# Designing a minibinder for a bacterial YgjP-like metallopeptidase domain-containing protein

Target sequence: MSNKEFKDRVLSWAKIINVNPKEIQIRKMKRKWASCSSNGRLSFNEELLCQSLEFIDYVIVHELLHLRYPTHNKMFKLMLDIYLKEAEKIK

Starting binder sequence: MSEEEVKKLIKKKEEVLVEFLKEKLGMSDEEIEYFKEKIKKLAEEDGESPEEFEKMILDFYLAYIYSQSPELFEELRKKLEKVEQ

In silico complex, binder last:
Amino acid sequence: MSNKEFKDRVLSWAKIINVNPKEIQIRKMKRKWASCSSNGRLSFNEELLCQSLEFIDYVIVHELLHLRYPTHNKMFKLMLDIYLKEAEKIK
Amino acid sequence: MSEEEVKKLIKKKEEVLVEFLKEKLGMSDEEIEYFKEKIKKLAEEDGESPEEFEKMILDFYLAYIYSQSPELFEELRKKLEKVEQ
Repeated sequence: MSNKEFKDRVLSWAKIINVNPKEIQIRKMKRKWASCSSNGRLSFNEELLCQSLEFIDYVIVHELLHLRYPTHNKMFKLMLDIYLKEAEKIK
Repeated sequence: MSEEEVKKLIKKKEEVLVEFLKEKLGMSDEEIEYFKEKIKKLAEEDGESPEEFEKMILDFYLAYIYSQSPELFEELRKKLEKVEQ
């Protein structure tokens, strides 16, 4: 996946989730797949672009949700499960 | 935007979303109330204020509609854009 394709995918998910990241970076990272700064900058490990689409989407949705839910609370986990279609808990 | 204007916008969005859930997904009033109570419980357990409950309920409705049908979600998104204008 190219850098442009990846950024477009992040923006597409951002539109679905209804959040507005201020900046999207792709860079080398050593111990993380992604990070979210307090001012709304998302950074993604460039190695993520080589992973499966399922894992890419997991990381993208996870980081985008932090723009709305800063901690891994119950709402964060529910929303993550819904968007990734793992929503058995809703039923 | 003032606090009152934000509250009005949230209420308008909720009305659109509830109408959409009922007309497009066939949800009953009882099912919608069940989901609202479930979200309120989760928000209370997380220590959120009552003002955040309304926003979280909207987040849930959007996510739920997306999970059921991306096509219906796109139709909904267009309706919500009109509410914000």

All structures and changes in binding described here were predicted by computation, not measured.

## Step 1: E48F and M56S

The binder's loop residue E48 grazed target N73, while M56 in helix 3 packed against target Y69 and M75. Predicted binding was evaluated for the pair, which helped, and this variant became the parent, the design on which later mutations were made.

F48 now lay against target Y69 and M75, from which S56 had mostly withdrawn, and binder D59 gained packing with target R68. Either the new ring or relief of crowding at 56 could have contributed.

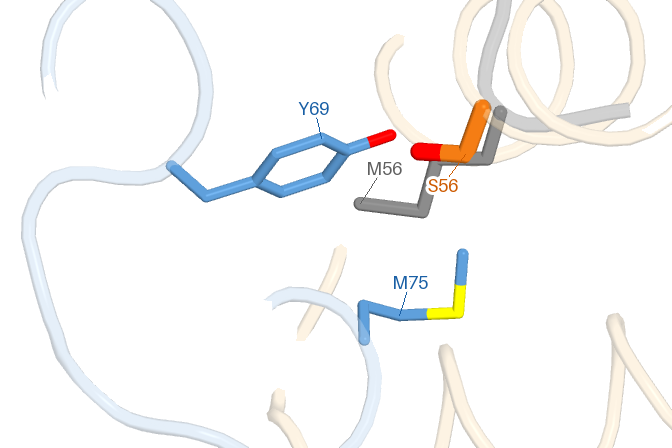
M56S beside target Y69 and M75, with the old side chain in gray, the new one in orange and target residues in blue. In every panel, a dashed line is a polar contact in that particular model; only those that persist from model to model count as bonds in the text.

## Step 2: I10L and F48E

Binder I10, in helix 1, had no lasting target contact, and F48 covered target Y69 and M75. Predicted binding moved in neither direction, so the parent stayed.

L10 made no contact, and E48 gave up most of the ring's packing. Hydrogen bonds appeared from binder D46 to target N73 and from binder S56 to target R68. If I10L was inert, the earlier gain probably owed more to M56S than to F48.

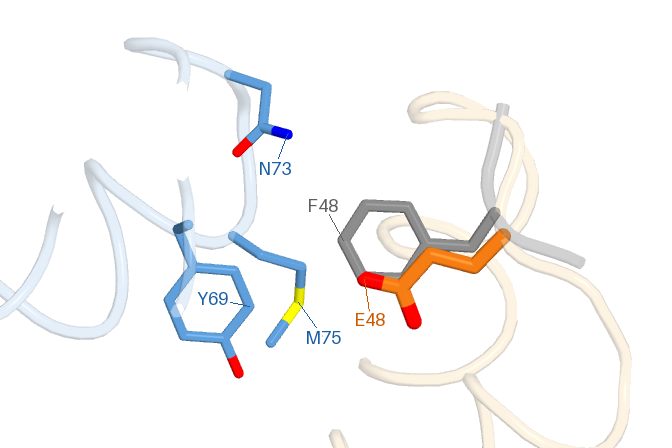
F48E with target Y69, N73 and M75.

## Step 3: E33D and Y66F

Binder E33, in helix 2, lay off the interface, while Y66 in helix 3 rested on target I16 and Y83. With both mutations applied, binding was predicted to be reduced, and they were dropped.

D33 stayed clear of the target, and F66 kept both contacts and added target W13. The packing did not explain the loss; the missing hydroxyl or aspartate's poorer helix propensity might have.

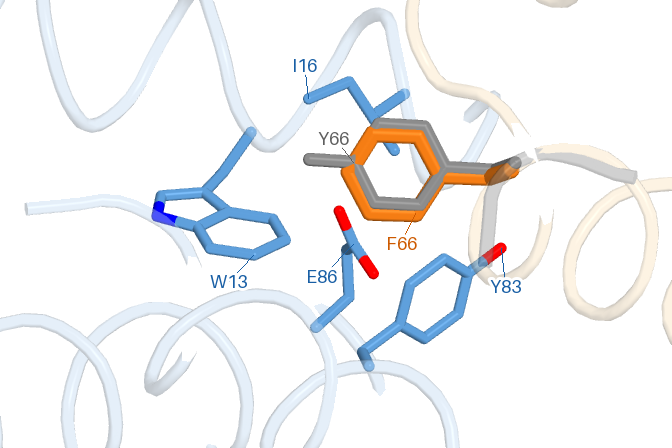
Y66F with target W13, I16, Y83 and E86.

## Step 4: L42I

Binder L42, in helix 2, packed against target K74. The L42I variant showed improved predicted binding and became the parent.

I42 reached both K74 and M75 on the target. Binder S56 also settled against M75, although binder A63 lost target M79. Isoleucine branches closer to the backbone than leucine, which probably suited the surface formed by the methionine and the lysine's hydrocarbon stem.

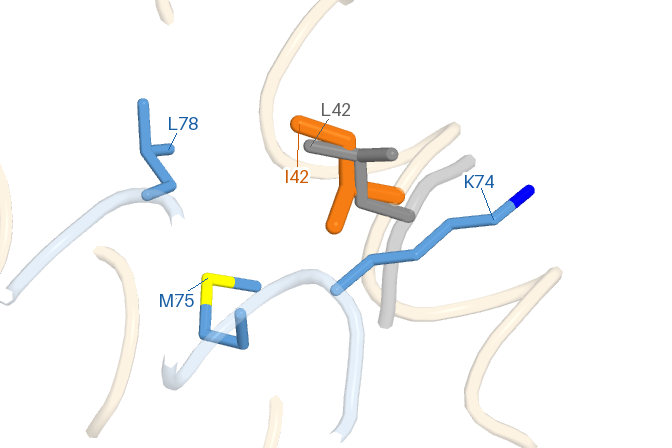
L42I with target K74, M75 and L78.

## Step 5: D46S and F73M

Binder D46, in helix 2, packed against target N73 and K74 and hydrogen-bonded to the backbone of K74 and M75. Binder F73, in helix 4, lay on target I16. The predicted outcome was a loss, and neither mutation was kept.

S46 retained only the contact with target N73, and M73 scarcely reached target I16. Aspartate is well suited to accepting backbone hydrogen bonds at the start of a helix, and serine was probably too short here, but either mutation could have been responsible.

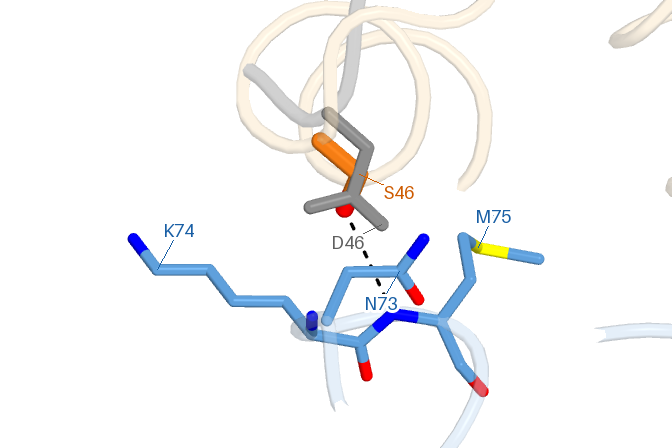
D46S with target N73, K74 and M75.

## Step 6: F60N and F73Y

Binder F60, in helix 3, packed against target I82 and I90, and binder F73 against target I16. In the prediction, this pair hurt binding badly and was discarded.

N60 touched target M79 in place of the isoleucines, and binder I39 lost target M75. Y73 kept its packing and added a hydrogen bond to the backbone of target I16. A small polar residue in a hydrophobic patch made F60N the likelier cause, though it was not tested alone.

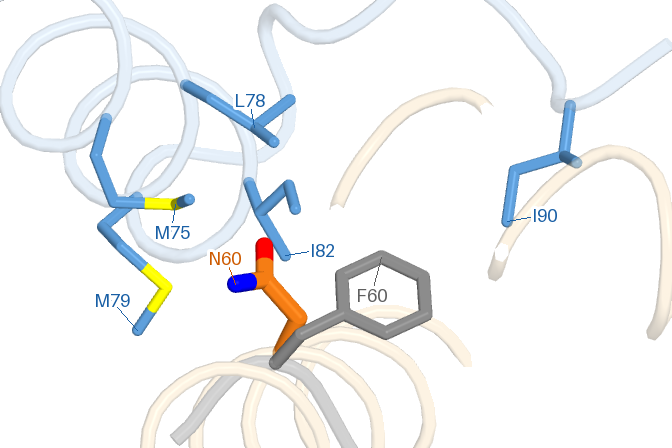
F60N with target M75, L78, M79, I82 and I90.

## Step 7: L62R

Binder L62, in helix 3, only brushed the target's loop residue N18. The direction of predicted binding was upward, and L62R joined the parent.

R62 packed against N18 and hydrogen-bonded to the backbone of target K15 and I16. Carbonyls at the end of a helix lack partners within it, and arginine's long reach and hydrogen-bond donors likely satisfied them as leucine could not.

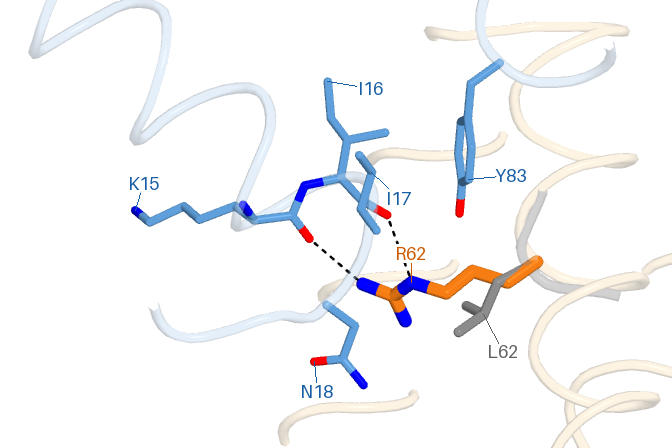
L62R with target K15, I16, I17, N18 and Y83.

## Step 8: E45W

Binder E45, in helix 2, formed a salt bridge with target K74. With E45W applied, expected binding was sharply reduced, and the parent stood.

W45 packed against K74, and binder F60 picked up target L78. The added packing apparently could not replace a negative charge beside the lysine.

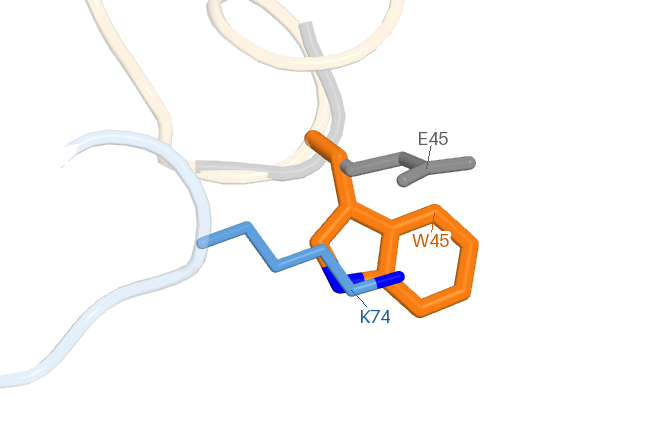
E45W with target K74.

## Step 9: S56Y and Y66F

Binder S56 sat against target M75, and binder Y66 against target W13, I16 and Y83. The double variant showed reduced predicted binding and was set aside.

Y56 packed on target Y69 instead of M75, perhaps being too bulky for serine's place. F66 kept the same partners. Y66F had now appeared in two weaker variants, which cast suspicion on removing the hydroxyl without isolating its effect.

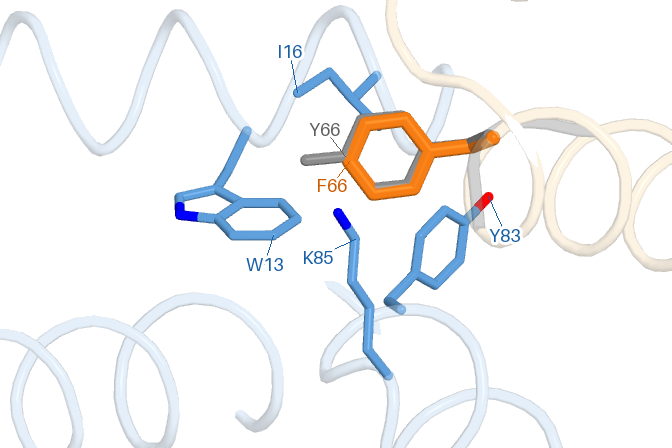
Y66F with target W13, I16, Y83 and K85.

## Step 10: E45K and Y64R

Binder E45 paired with target K74, while Y64 in helix 3 grazed target I82. The computed outcome was a large loss, so both mutations were rejected.

K45 placed a positive charge near K74, and R64 remained as marginal as the tyrosine. Exchanging attraction for repulsion was the probable cause, consistent with E45W.

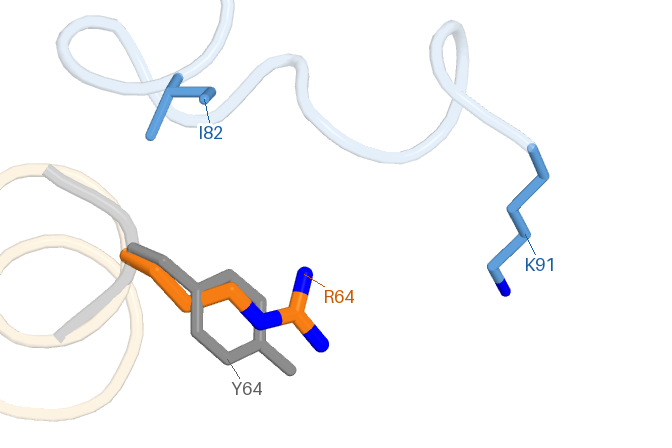
Y64R with target I82 and K91.

## Step 11: S67A

Binder S67, in helix 3, lightly touched target I82 and K85. S67A neither helped nor hurt predicted binding and was not adopted.

A67 just reached target I82 and E86. The serine hydroxyl seemed to add little at this edge.

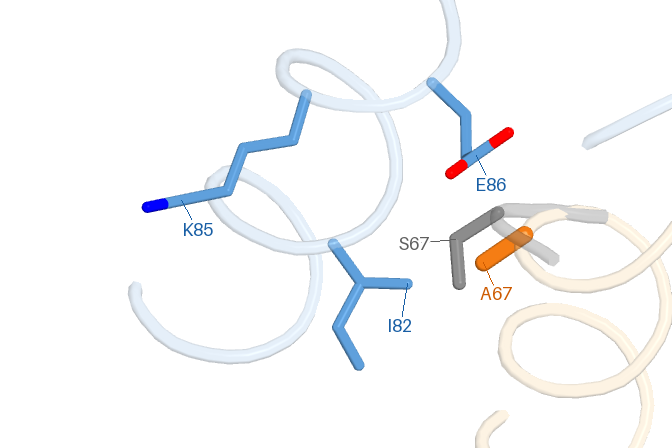
S67A with target I82, K85 and E86.

## Step 12: E31K and I57L

Neither binder E31, in helix 2, nor I57, in helix 3, held a contact with the target. Predicted binding moved upward, and both mutations entered the parent.

K31 came only within grazing distance of target K91, L57 made no contact, and binder E45 added packing against target K74. These contacts hardly explained the gain, which may have come indirectly from how the binder's helices sat together.

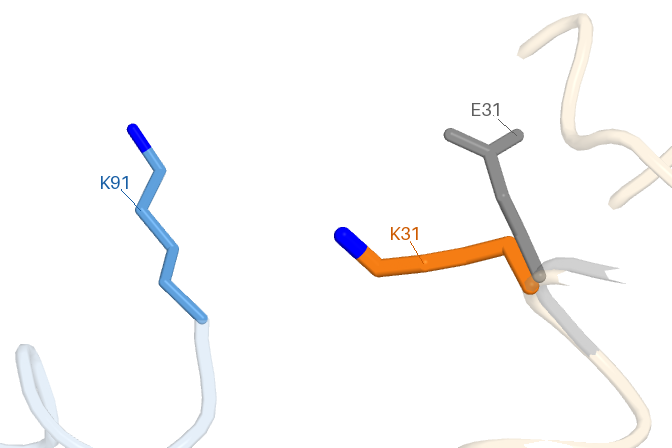
E31K with target K91.

## Step 13: Y34M

Binder Y34, in helix 2, skimmed target I90 and K91. With Y34M applied, modelled binding was maintained, and the parent was retained.

M34 had no persistent target contact, suggesting that the ring had contributed little.

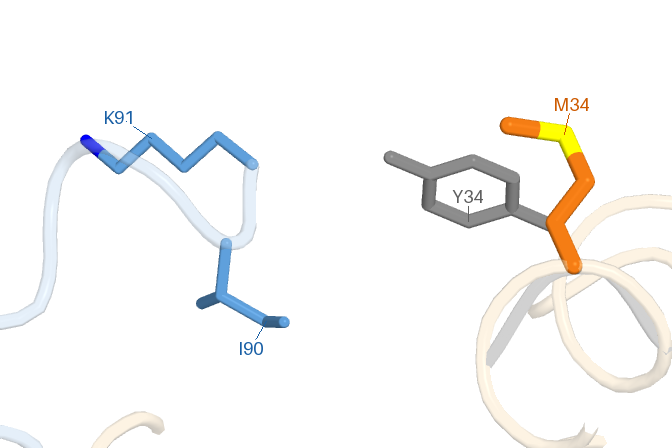
Y34M with target I90 and K91.

## Step 14: Y66E

Binder Y66 lay against target W13, I16 and Y83. The Y66E variant showed greatly reduced predicted binding and was dropped.

E66 lost that packing and sat near the like charge of target E86. Binder R62 also lost its hydrogen bonds to the target backbone, and binder A63 left target I82. New contacts from binder S67 and F73 did not compensate. The ring likely both covered a hydrophobic patch and held its neighbours in position.

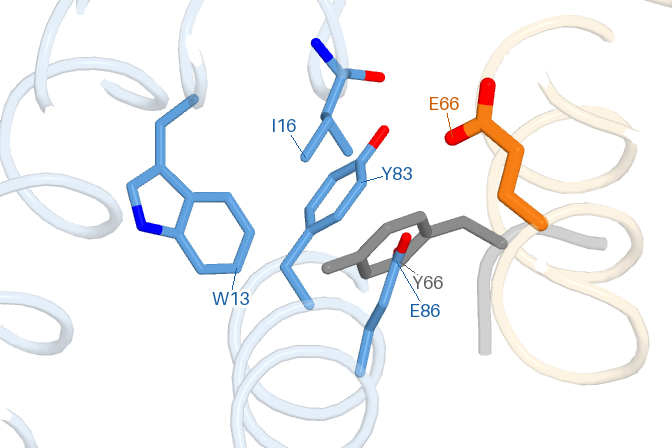
Y66E with target W13, I16, Y83 and E86.

## Step 15: D46S and A63L

Binder D46 held the backbone of target K74 and M75, while A63 in helix 3 fitted against target I82 and Y83. The predicted result was a steep loss, and the parent was unchanged.

S46 lost those hydrogen bonds, and L63 packed on target M79 and Y83. Binder Y66 came away from Y83, and a hydrogen bond from binder R62 shifted from target K15 to I17. Leucine may have wedged the surfaces apart, compounding the loss of aspartate, but the two effects were not separated.

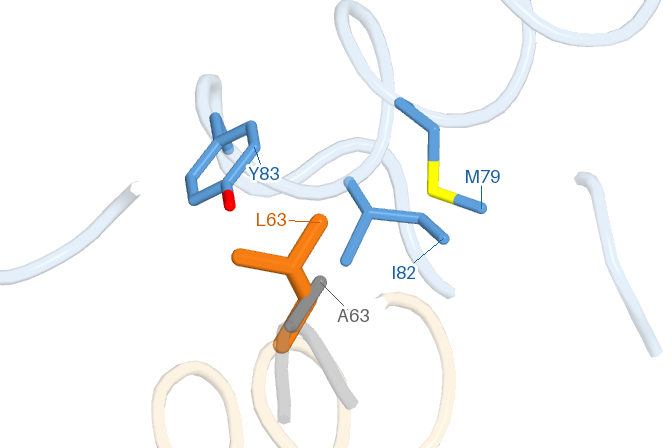
A63L with target M79, I82 and Y83.

## Step 16: R77T

Binder R77, in helix 4, made glancing contact with target K15. R77T left predicted binding about where it was and was not kept.

T77 stayed off the target, binder R62 lost its hydrogen bond to K15, and binder F35 gained target I90. Removing a positive charge near the lysine brought no evident benefit, probably because the position was peripheral.

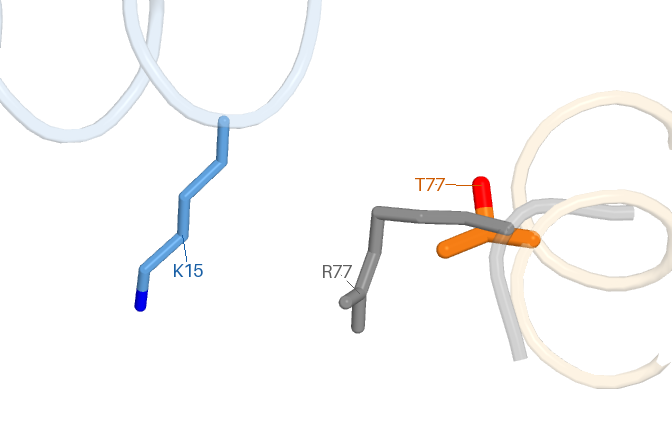
R77T with target K15.

## Step 17: K38L

Binder K38, in helix 2, packed against target I90. Predicted binding showed no clear movement with K38L, so the parent stayed.

L38 only brushed I90, while binder F35 came into contact with it, possibly making up the difference.

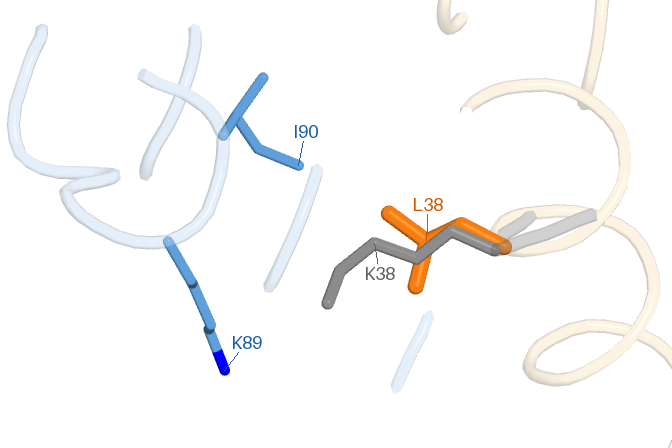
K38L with target K89 and I90.

## Step 18: M27V and S56A

The binder's loop residue M27 lay off the interface, while S56 hydrogen-bonded to target Y69 and packed against target M75. With both mutations applied, expected binding was maintained, and neither was adopted.

V27 made no contact, and A56 kept the packing without the hydrogen bond. Small size seemed to matter more than the hydroxyl at 56.

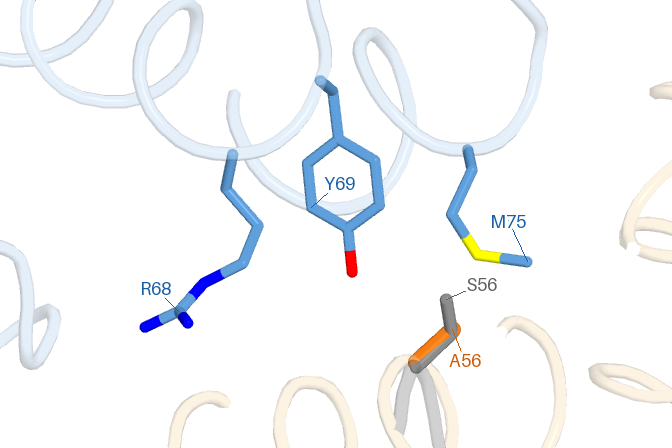
S56A with target R68, Y69 and M75.

## The final design

The best design was the parent from step 12, carrying E31K, L42I, E48F, M56S, I57L and L62R. It was predicted to bind far better than the starting design, with a confidently modelled interface.

Final binder sequence: MSEEEVKKLIKKKEEVLVEFLKEKLGMSDEKIEYFKEKIKKIAEEDGFSPEEFEKSLLDFYRAYIYSQSPELFEELRKKLEKVEQ

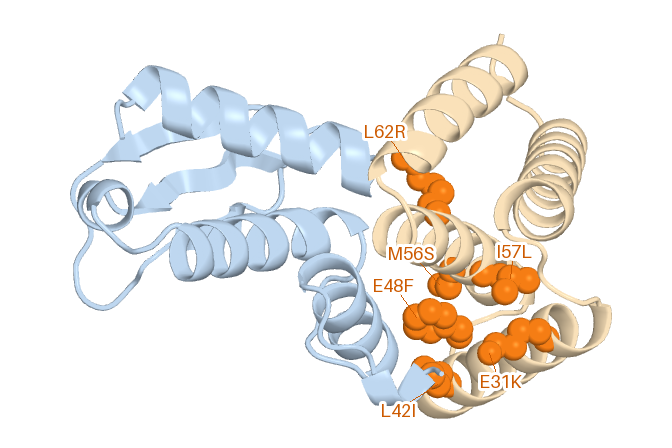
The final complex, with the target in pale blue, the binder in pale orange and side chains that differ from the start as orange spheres.

## What the predictions favored

Around target K74 and M75, the predictions favored isoleucine at binder 42, a negative charge at 45 and aspartate at 46 to accept backbone hydrogen bonds. A small residue at binder 56 suited target Y69 and M75, while F48 appeared dispensable. Binder I39 on target M75 and binder D59, which paired with target R68 and hydrogen-bonded to Y69, were never varied.

Across the target's hydrophobic face of W13, I16, I82, Y83 and I90, the favored binder residues were phenylalanine at 60, alanine at 63 and tyrosine at 66, with F73 also covering I16. Arginine at binder 62 suited the backbone of target K15 and I16. Binder positions 34, 38, 67 and 77 tolerated the substitutions tried.

The clearest things to avoid were removing the acid at binder 45 and putting one at 66. Serine at 46, bulk at 56 or 63, a polar residue at 60 and phenylalanine at 66 also accompanied weaker predicted binding, though only in paired mutations.